The target is a catabolite repression HPr-like protein/phosphocarrier protein from Eubacteriales, and the binder is a nanobody.

Target sequence: MIETPVVVKQEQGLDGRPIALLVQEASQYASKVYIHIDEKQINAKSIMGMMSLTLKEGETFTVVTEGEDEVKAAEGIKSFFSEDSK

Starting binder, the first template: QVQLVESGGGSVQAGGSLRLSCAASGKSFSIVVTGWFRQAPGKEREGVAALLSSTGNTYYADSVKGRFTVSLDNAKNTVYLQMNSLKPEDTALYYCAAIIDIISSSGVSSSKIYWGQGTQVTVSA

Every structure and every effect described here is computed by a model, and no experiment has confirmed any of it.

## Trial 1

True or false: changing Y59->F in CDR2 together with S111->G and K112->P in CDR3 would cost the binder some of its binding to the target.

True, binding is predicted to be lost, and the template stays. In the template, binder S111 hydrogen-bonds through its side chain to the backbone of target R17, and K112 packs against target D15. G111 and P112 make only marginal contact there, while F59 still packs on target I47. Glycine has no side chain to make that hydrogen bond, which probably contributes, though the three changes are not separated.

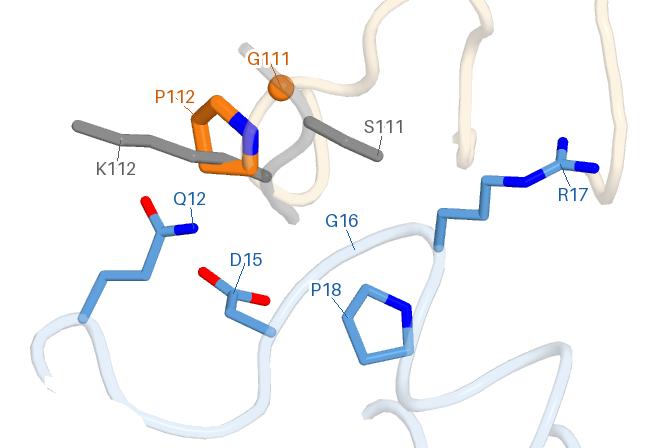
Close-up of S111->G and K112->P near target residues D15, G16 and R17, with the old side chains in gray, the new ones in orange and the target in blue. These views use one predicted model apiece and draw its polar contacts as dashes; the text goes by what most predictions agree on, which may be fewer bonds.

## Trial 2

Does the A50->L, Y59->W variant, with both changes in CDR2, bind the target more tightly than the template does?

No, it is predicted to bind less tightly, so the template is kept. A50 touches only M48 of the target; L50 reaches I47, M48 and M51. W59 swaps the tyrosine's contact with I47 for one with M48. Meanwhile V32, in CDR1, loses its packing on R17. The larger side chains may crowd this patch, so that added contacts do not pay off, but the pair cannot be split.

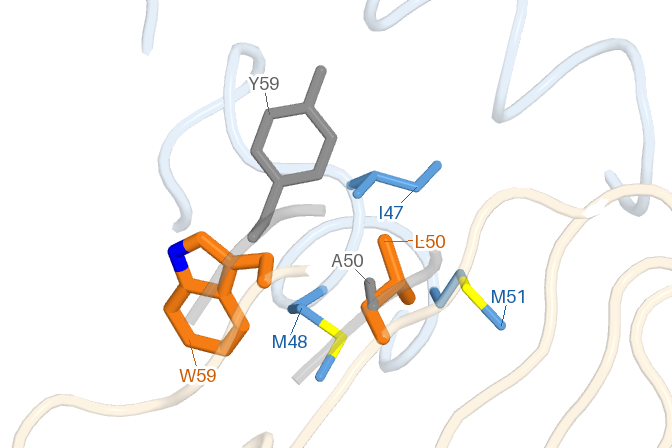
Close-up of A50->L and Y59->W, with target residues I47, M48 and M51.

## Trial 3

Would V32->L in CDR1 plus I113->V in CDR3 be considered an affinity-maturing change?

Yes, the pair is predicted to mature affinity, and L32 and V113 enter the template. L32 packs on target R17, as V32 did. V113 keeps its backbone hydrogen bond to target D15 but gives up the packing on M51 that I113 had. The listed contacts therefore do not explain the gain, and nothing yet shows which change brings it.

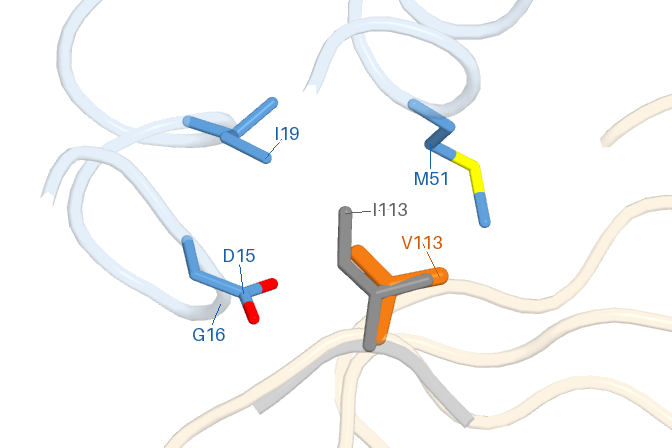
Close-up of I113->V, with target residues D15, G16, I19 and M51.

## Trial 4

True or false: V33->I, a single change in CDR1, would cost the binder some of its binding to the target.

True, and the predicted loss is large; V33 stays. In the template, V33 packs on target I47 and M51. The model cannot settle on where the I33 variant sits, so there are no new contacts to compare. Isoleucine is only slightly larger than valine and just as greasy, so one possible reading is that space is tight here.

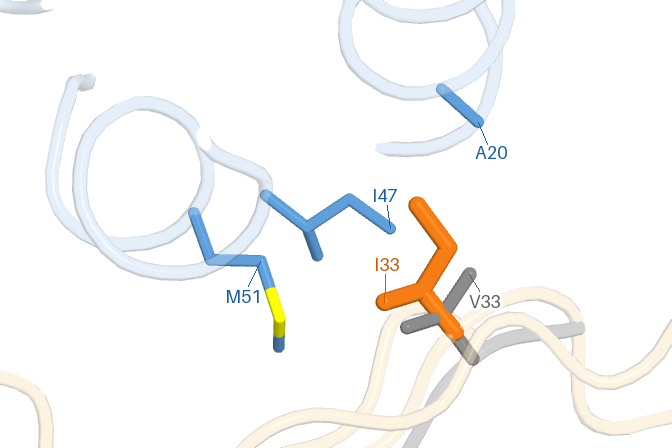
Close-up of V33->I, with target residues A20, I47 and M51.

## Trial 5

Does the L52->Y variant, changed in CDR2, bind the target more tightly than the template does?

Yes, more tightly by prediction, and Y52 joins the template. L52 only grazes target I47, whereas Y52 packs firmly on it. V33 loses its firm packing on M51 in exchange. As this is a lone change, the gain belongs to it: tyrosine's broad aromatic ring probably covers the greasy I47 better than leucine does.

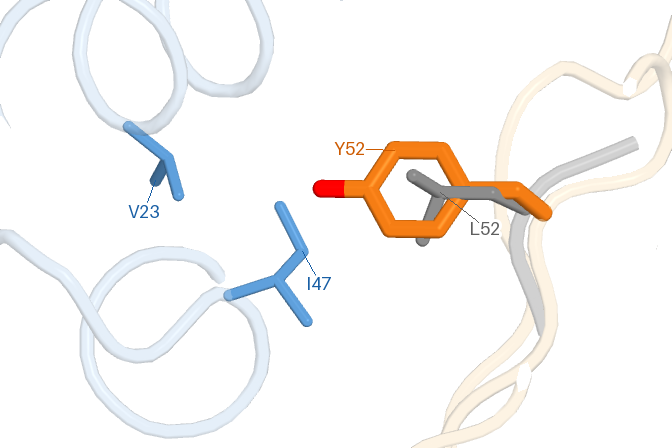
Close-up of L52->Y, with target residues V23 and I47.

## Trial 6

Would V33->T in CDR1, Y52->V in CDR2 and A98->L in CDR3 together be considered an affinity-maturing change?

No, the set is predicted to erode affinity badly, and the template is unchanged. Before the changes, Y52 packs on target I47, while V33 and A98 lie lightly against M51. Afterward the model finds no placement it trusts, so the new contacts are unknown. Y52->V removes an aromatic ring from I47, a plausible part of the loss, but the other two changes may matter as much.

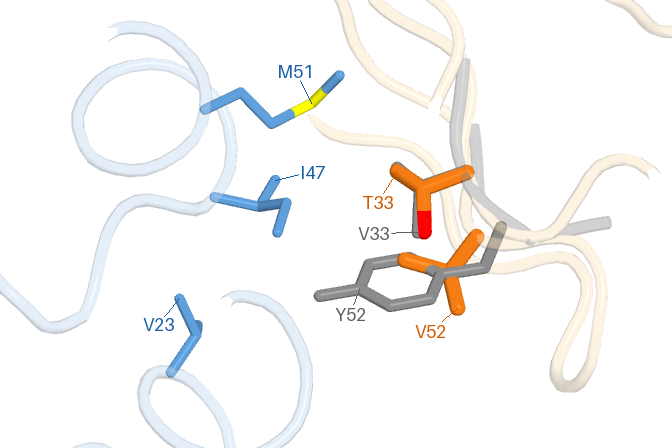
Close-up of V33->T and Y52->V, the variant laid onto the earlier design's pose, with target residues V23, I47 and M51.

## Trial 7

True or false: V33->I, tried again now that the template carries Y52, would cost the binder some of its binding to the target.

False; binding is predicted to be retained, neither better nor worse, and the template keeps V33. Here V33 only brushes target I47 and M51, while I33 packs on I47. The same change did great harm in trial 4, and the two templates differ only at position 52. Tolerance at position 33 therefore seems to depend on its surroundings, though the contacts do not show how.

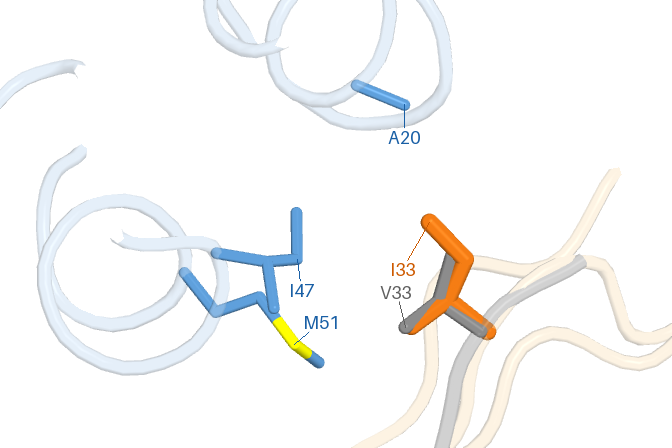
Close-up of V33->I, with target residues A20, I47 and M51.

## Trial 8

Does the Y52->W, Y59->M, V113->Q variant, with two changes in CDR2 and one in CDR3, bind the target more tightly than the template does?

No, just as tightly by prediction, so the template stands. W52 spreads from I47 onto A20, V23 and Q24 of the target. M59 packs on S46 and M48. Q113 keeps the backbone hydrogen bond to D15, and its side chain adds another to the backbone of M51. Against this, K112 loses its packing on D15. Many new contacts bring no net gain, perhaps because gains and costs cancel.

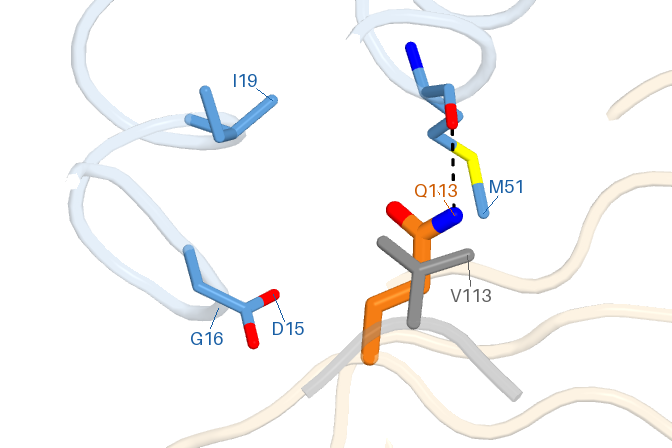
Close-up of V113->Q, with target residues D15, G16, I19 and M51.

## Trial 9

Would D101->E, I103->L and S109->V, all in CDR3, be considered an affinity-maturing change?

Yes, the trio is predicted to mature affinity, and E101, L103 and V109 enter the template. D101 forms a salt bridge with target R17; E101 keeps it and also packs along R17. Positions 103 and 109 have no steady contact with the target before or after. Glutamate has the same charge as aspartate on a longer side chain, which may suit R17, but the other two changes could contribute indirectly.

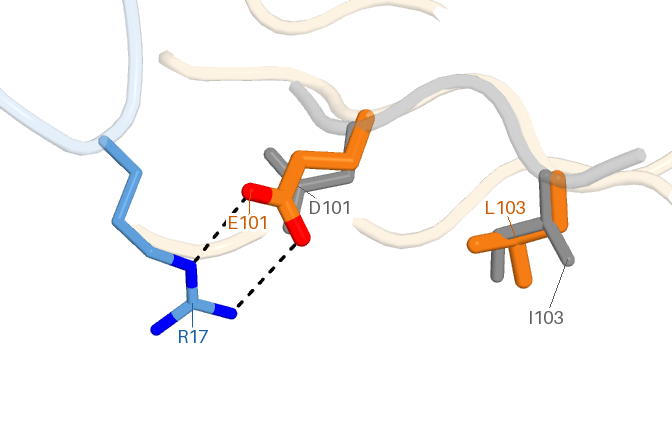
Close-up of D101->E and I103->L, with target residue R17.

## Trial 10

True or false: A50->V in CDR2 with E101->T and V113->D in CDR3 would cost the binder some of its binding to the target.

True, with a large predicted loss, and none of the three is kept. The template has A50 on target M48, E101 paired with R17, and V113 hydrogen-bonded through its backbone to D15. The variant has no reliable modelled placement. Charge is a likely culprit: the set removes a negative charge facing R17 and adds one near the negative D15. The share of each change remains open.

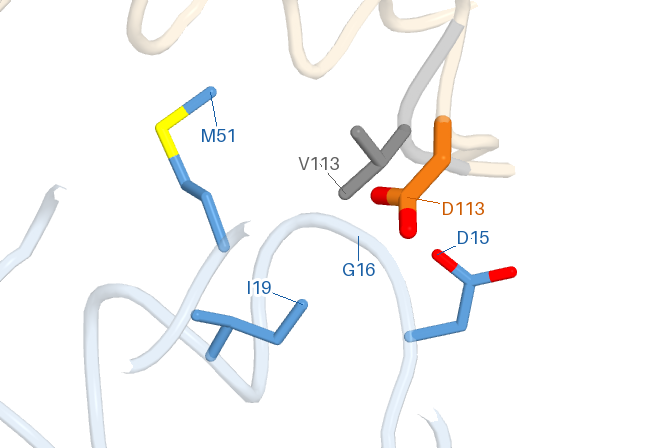
Close-up of V113->D, the variant laid onto the earlier design's pose, with target residues D15, G16, I19 and M51.

## Trial 11

Does the L32->V, G35->A, V113->I variant, with two changes in CDR1 and one in CDR3, bind the target more tightly than the template does?

No, less tightly by prediction, and the template holds. V32 still packs on target R17, and both A35 and I113 now pack on M51. Yet I99 loses its contact with I19, and W115, in the framework, loses S52. The added bulk near M51 may disturb its neighbors, but three changes at once leave the source uncertain.

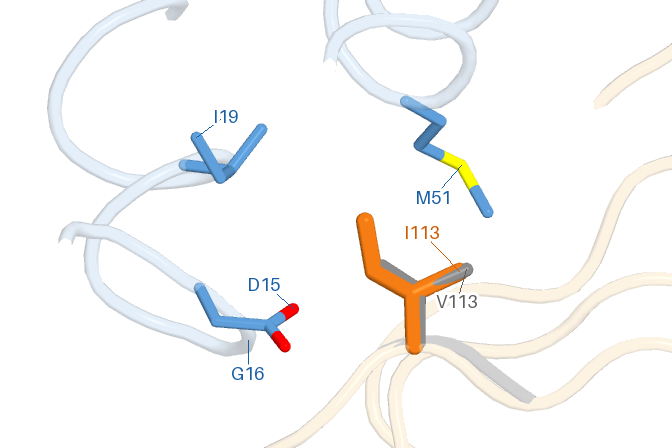
Close-up of V113->I, with target residues D15, G16, I19 and M51.

## Trial 12

Would E101->D, L103->I and S104->D, all in CDR3, be considered an affinity-maturing change?

No, the set is predicted to erode affinity, so E101 and its companions stay. D101 keeps the salt bridge with target R17 but loses the packing along it. S111 gains packing on G16 and R17, which does not rescue the variant. Positions 103 and 104 touch nothing steadily. The shorter acid may be the weaker partner for R17, in line with trial 9, though again it is not tested alone.

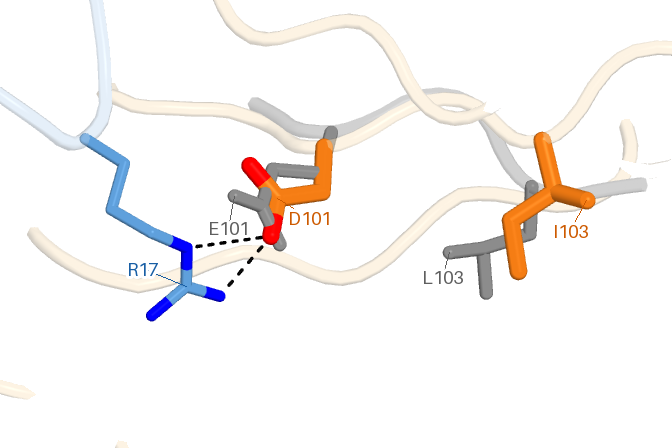
Close-up of E101->D and L103->I, with target residue R17.

## Trial 13

True or false: V113->I, a lone change in CDR3, would cost the binder some of its binding to the target.

True, binding is predicted to be lost, and V113 stays. I113 keeps the backbone hydrogen bond to target D15 and gains packing on M51, but I99 lets go of I19 and W115 of S52. These are the same two losses as in trial 11, now traced to this change. The slightly larger side chain probably costs more around it than it earns on M51.

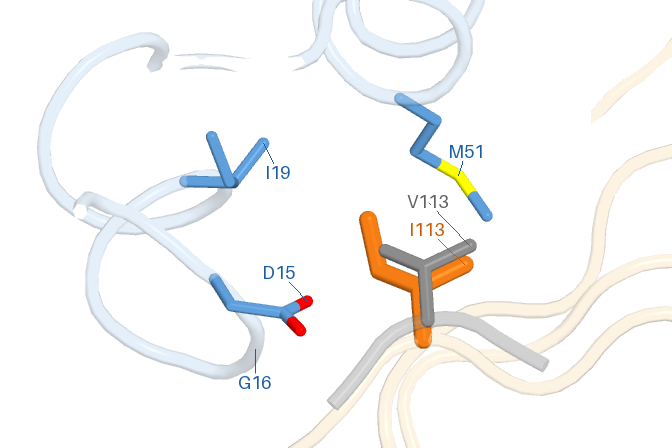
Close-up of V113->I, with target residues D15, G16, I19 and M51.

## Trial 14

Does the I99->N variant, changed in CDR3, bind the target more tightly than the template does?

No, far less tightly by prediction, and I99 remains. I99 packs on target G16, I19 and M51. N99 packs on P18 and I19 and hydrogen-bonds to the backbone of I19 and A20, but E101 loses its salt bridge with R17, and L32 leaves R17 too. A polar side chain is probably a poor substitute for a greasy one here, and its new hydrogen bonds do not make up for the loss.

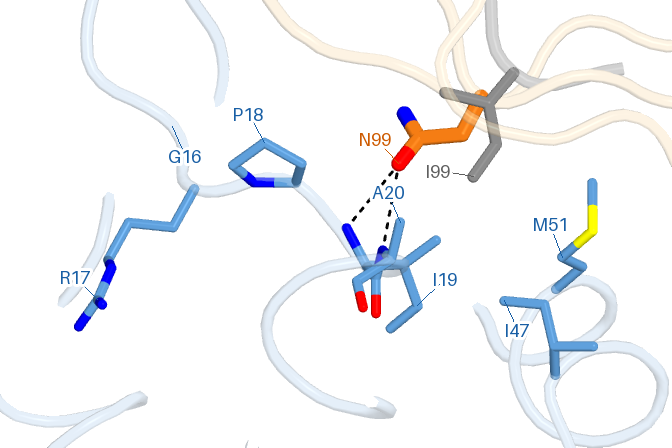
Close-up of I99->N, with target residues including G16, R17, I19, A20 and M51.

## Trial 15

Would N57->T in CDR2 with L103->I and V113->T in CDR3 be considered an affinity-maturing change?

No, affinity is predicted to erode, and the template is kept. T113 retains the backbone hydrogen bond to target D15 and adds a second one to that residue. V33 and Y59 gain packing on I47, but I99 loses I19 and K112 loses D15. Positions 57 and 103 make no steady contact. The lost packing may outweigh the extra hydrogen bond, though the changes are not separated.

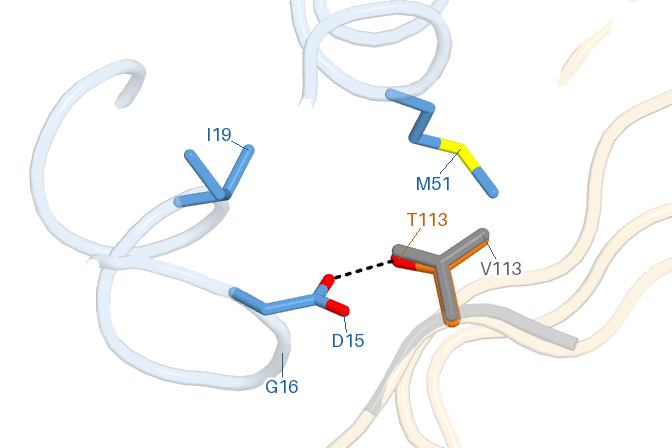
Close-up of V113->T, with target residues D15, G16, I19 and M51.

## Trial 16

True or false: Y52->L in CDR2 with S111->H in CDR3 would cost the binder some of its binding to the target.

True, and the predicted loss is large; neither change is kept. Y52 packs on target I47, and the side chain of S111 hydrogen-bonds to the backbone of R17. The variant has no trustworthy modelled pose. Y52->L undoes the change that helped alone in trial 5, so it is a suspect, but the bulkier histidine cannot be cleared.

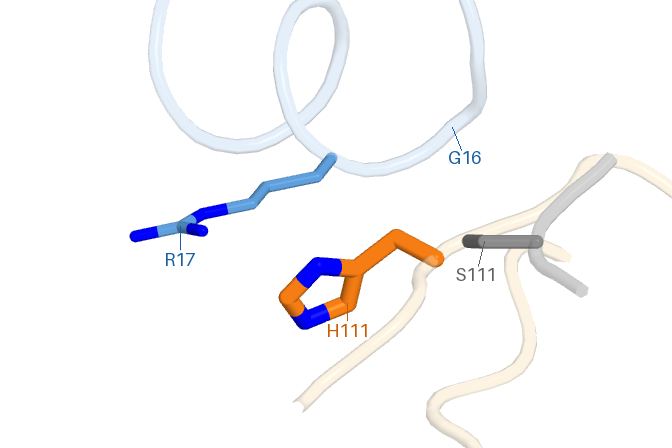
Close-up of S111->H, with target residues G16 and R17.

## What this target asks for

The best design overall is the template set in trial 9, predicted to bind far better than the start. It carries L32, Y52, E101, L103, V109 and V113.

Final binder: QVQLVESGGGSVQAGGSLRLSCAASGKSFSILVTGWFRQAPGKEREGVAALYSSTGNTYYADSVKGRFTVSLDNAKNTVYLQMNSLKPEDTALYYCAAIIEILSSSGVVSSKVYWGQGTQVTVSA

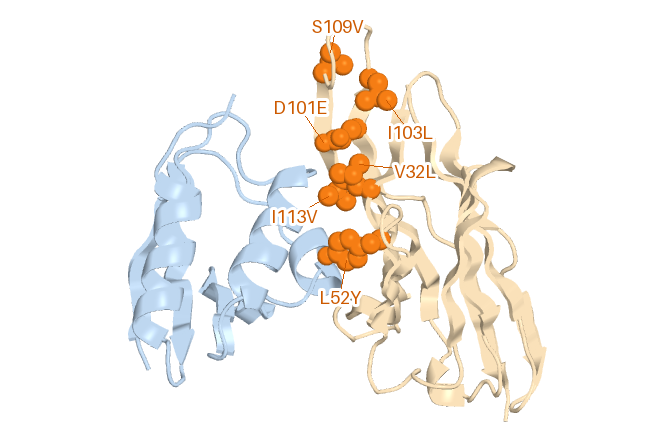
The whole final complex, with the target in pale blue, the binder in pale orange and the side chains that differ from the start as orange spheres.

The predictions favor a binder that covers the greasy patch of I47, M48 and M51 while pairing with R17 beside it. Two positions have the clearest support from lone changes. Position 52 wants an aromatic side chain over I47, where tyrosine beats leucine. Position 99 wants a greasy one, and asparagine fails badly.

At position 113, valine is favored over isoleucine, and no alternative tried there beats it. At position 101, an acid facing R17 looks valuable, and glutamate seems better than aspartate, but only from combined changes. S111 and K112 look worth keeping on similarly mixed evidence. Position 33 suits valine; isoleucine is harmless or very harmful depending on the template.

What to avoid is bulk added for its own sake, as at positions 50 and 113, and polar groups that displace greasy packing. More contacts do not reliably mean tighter predicted binding.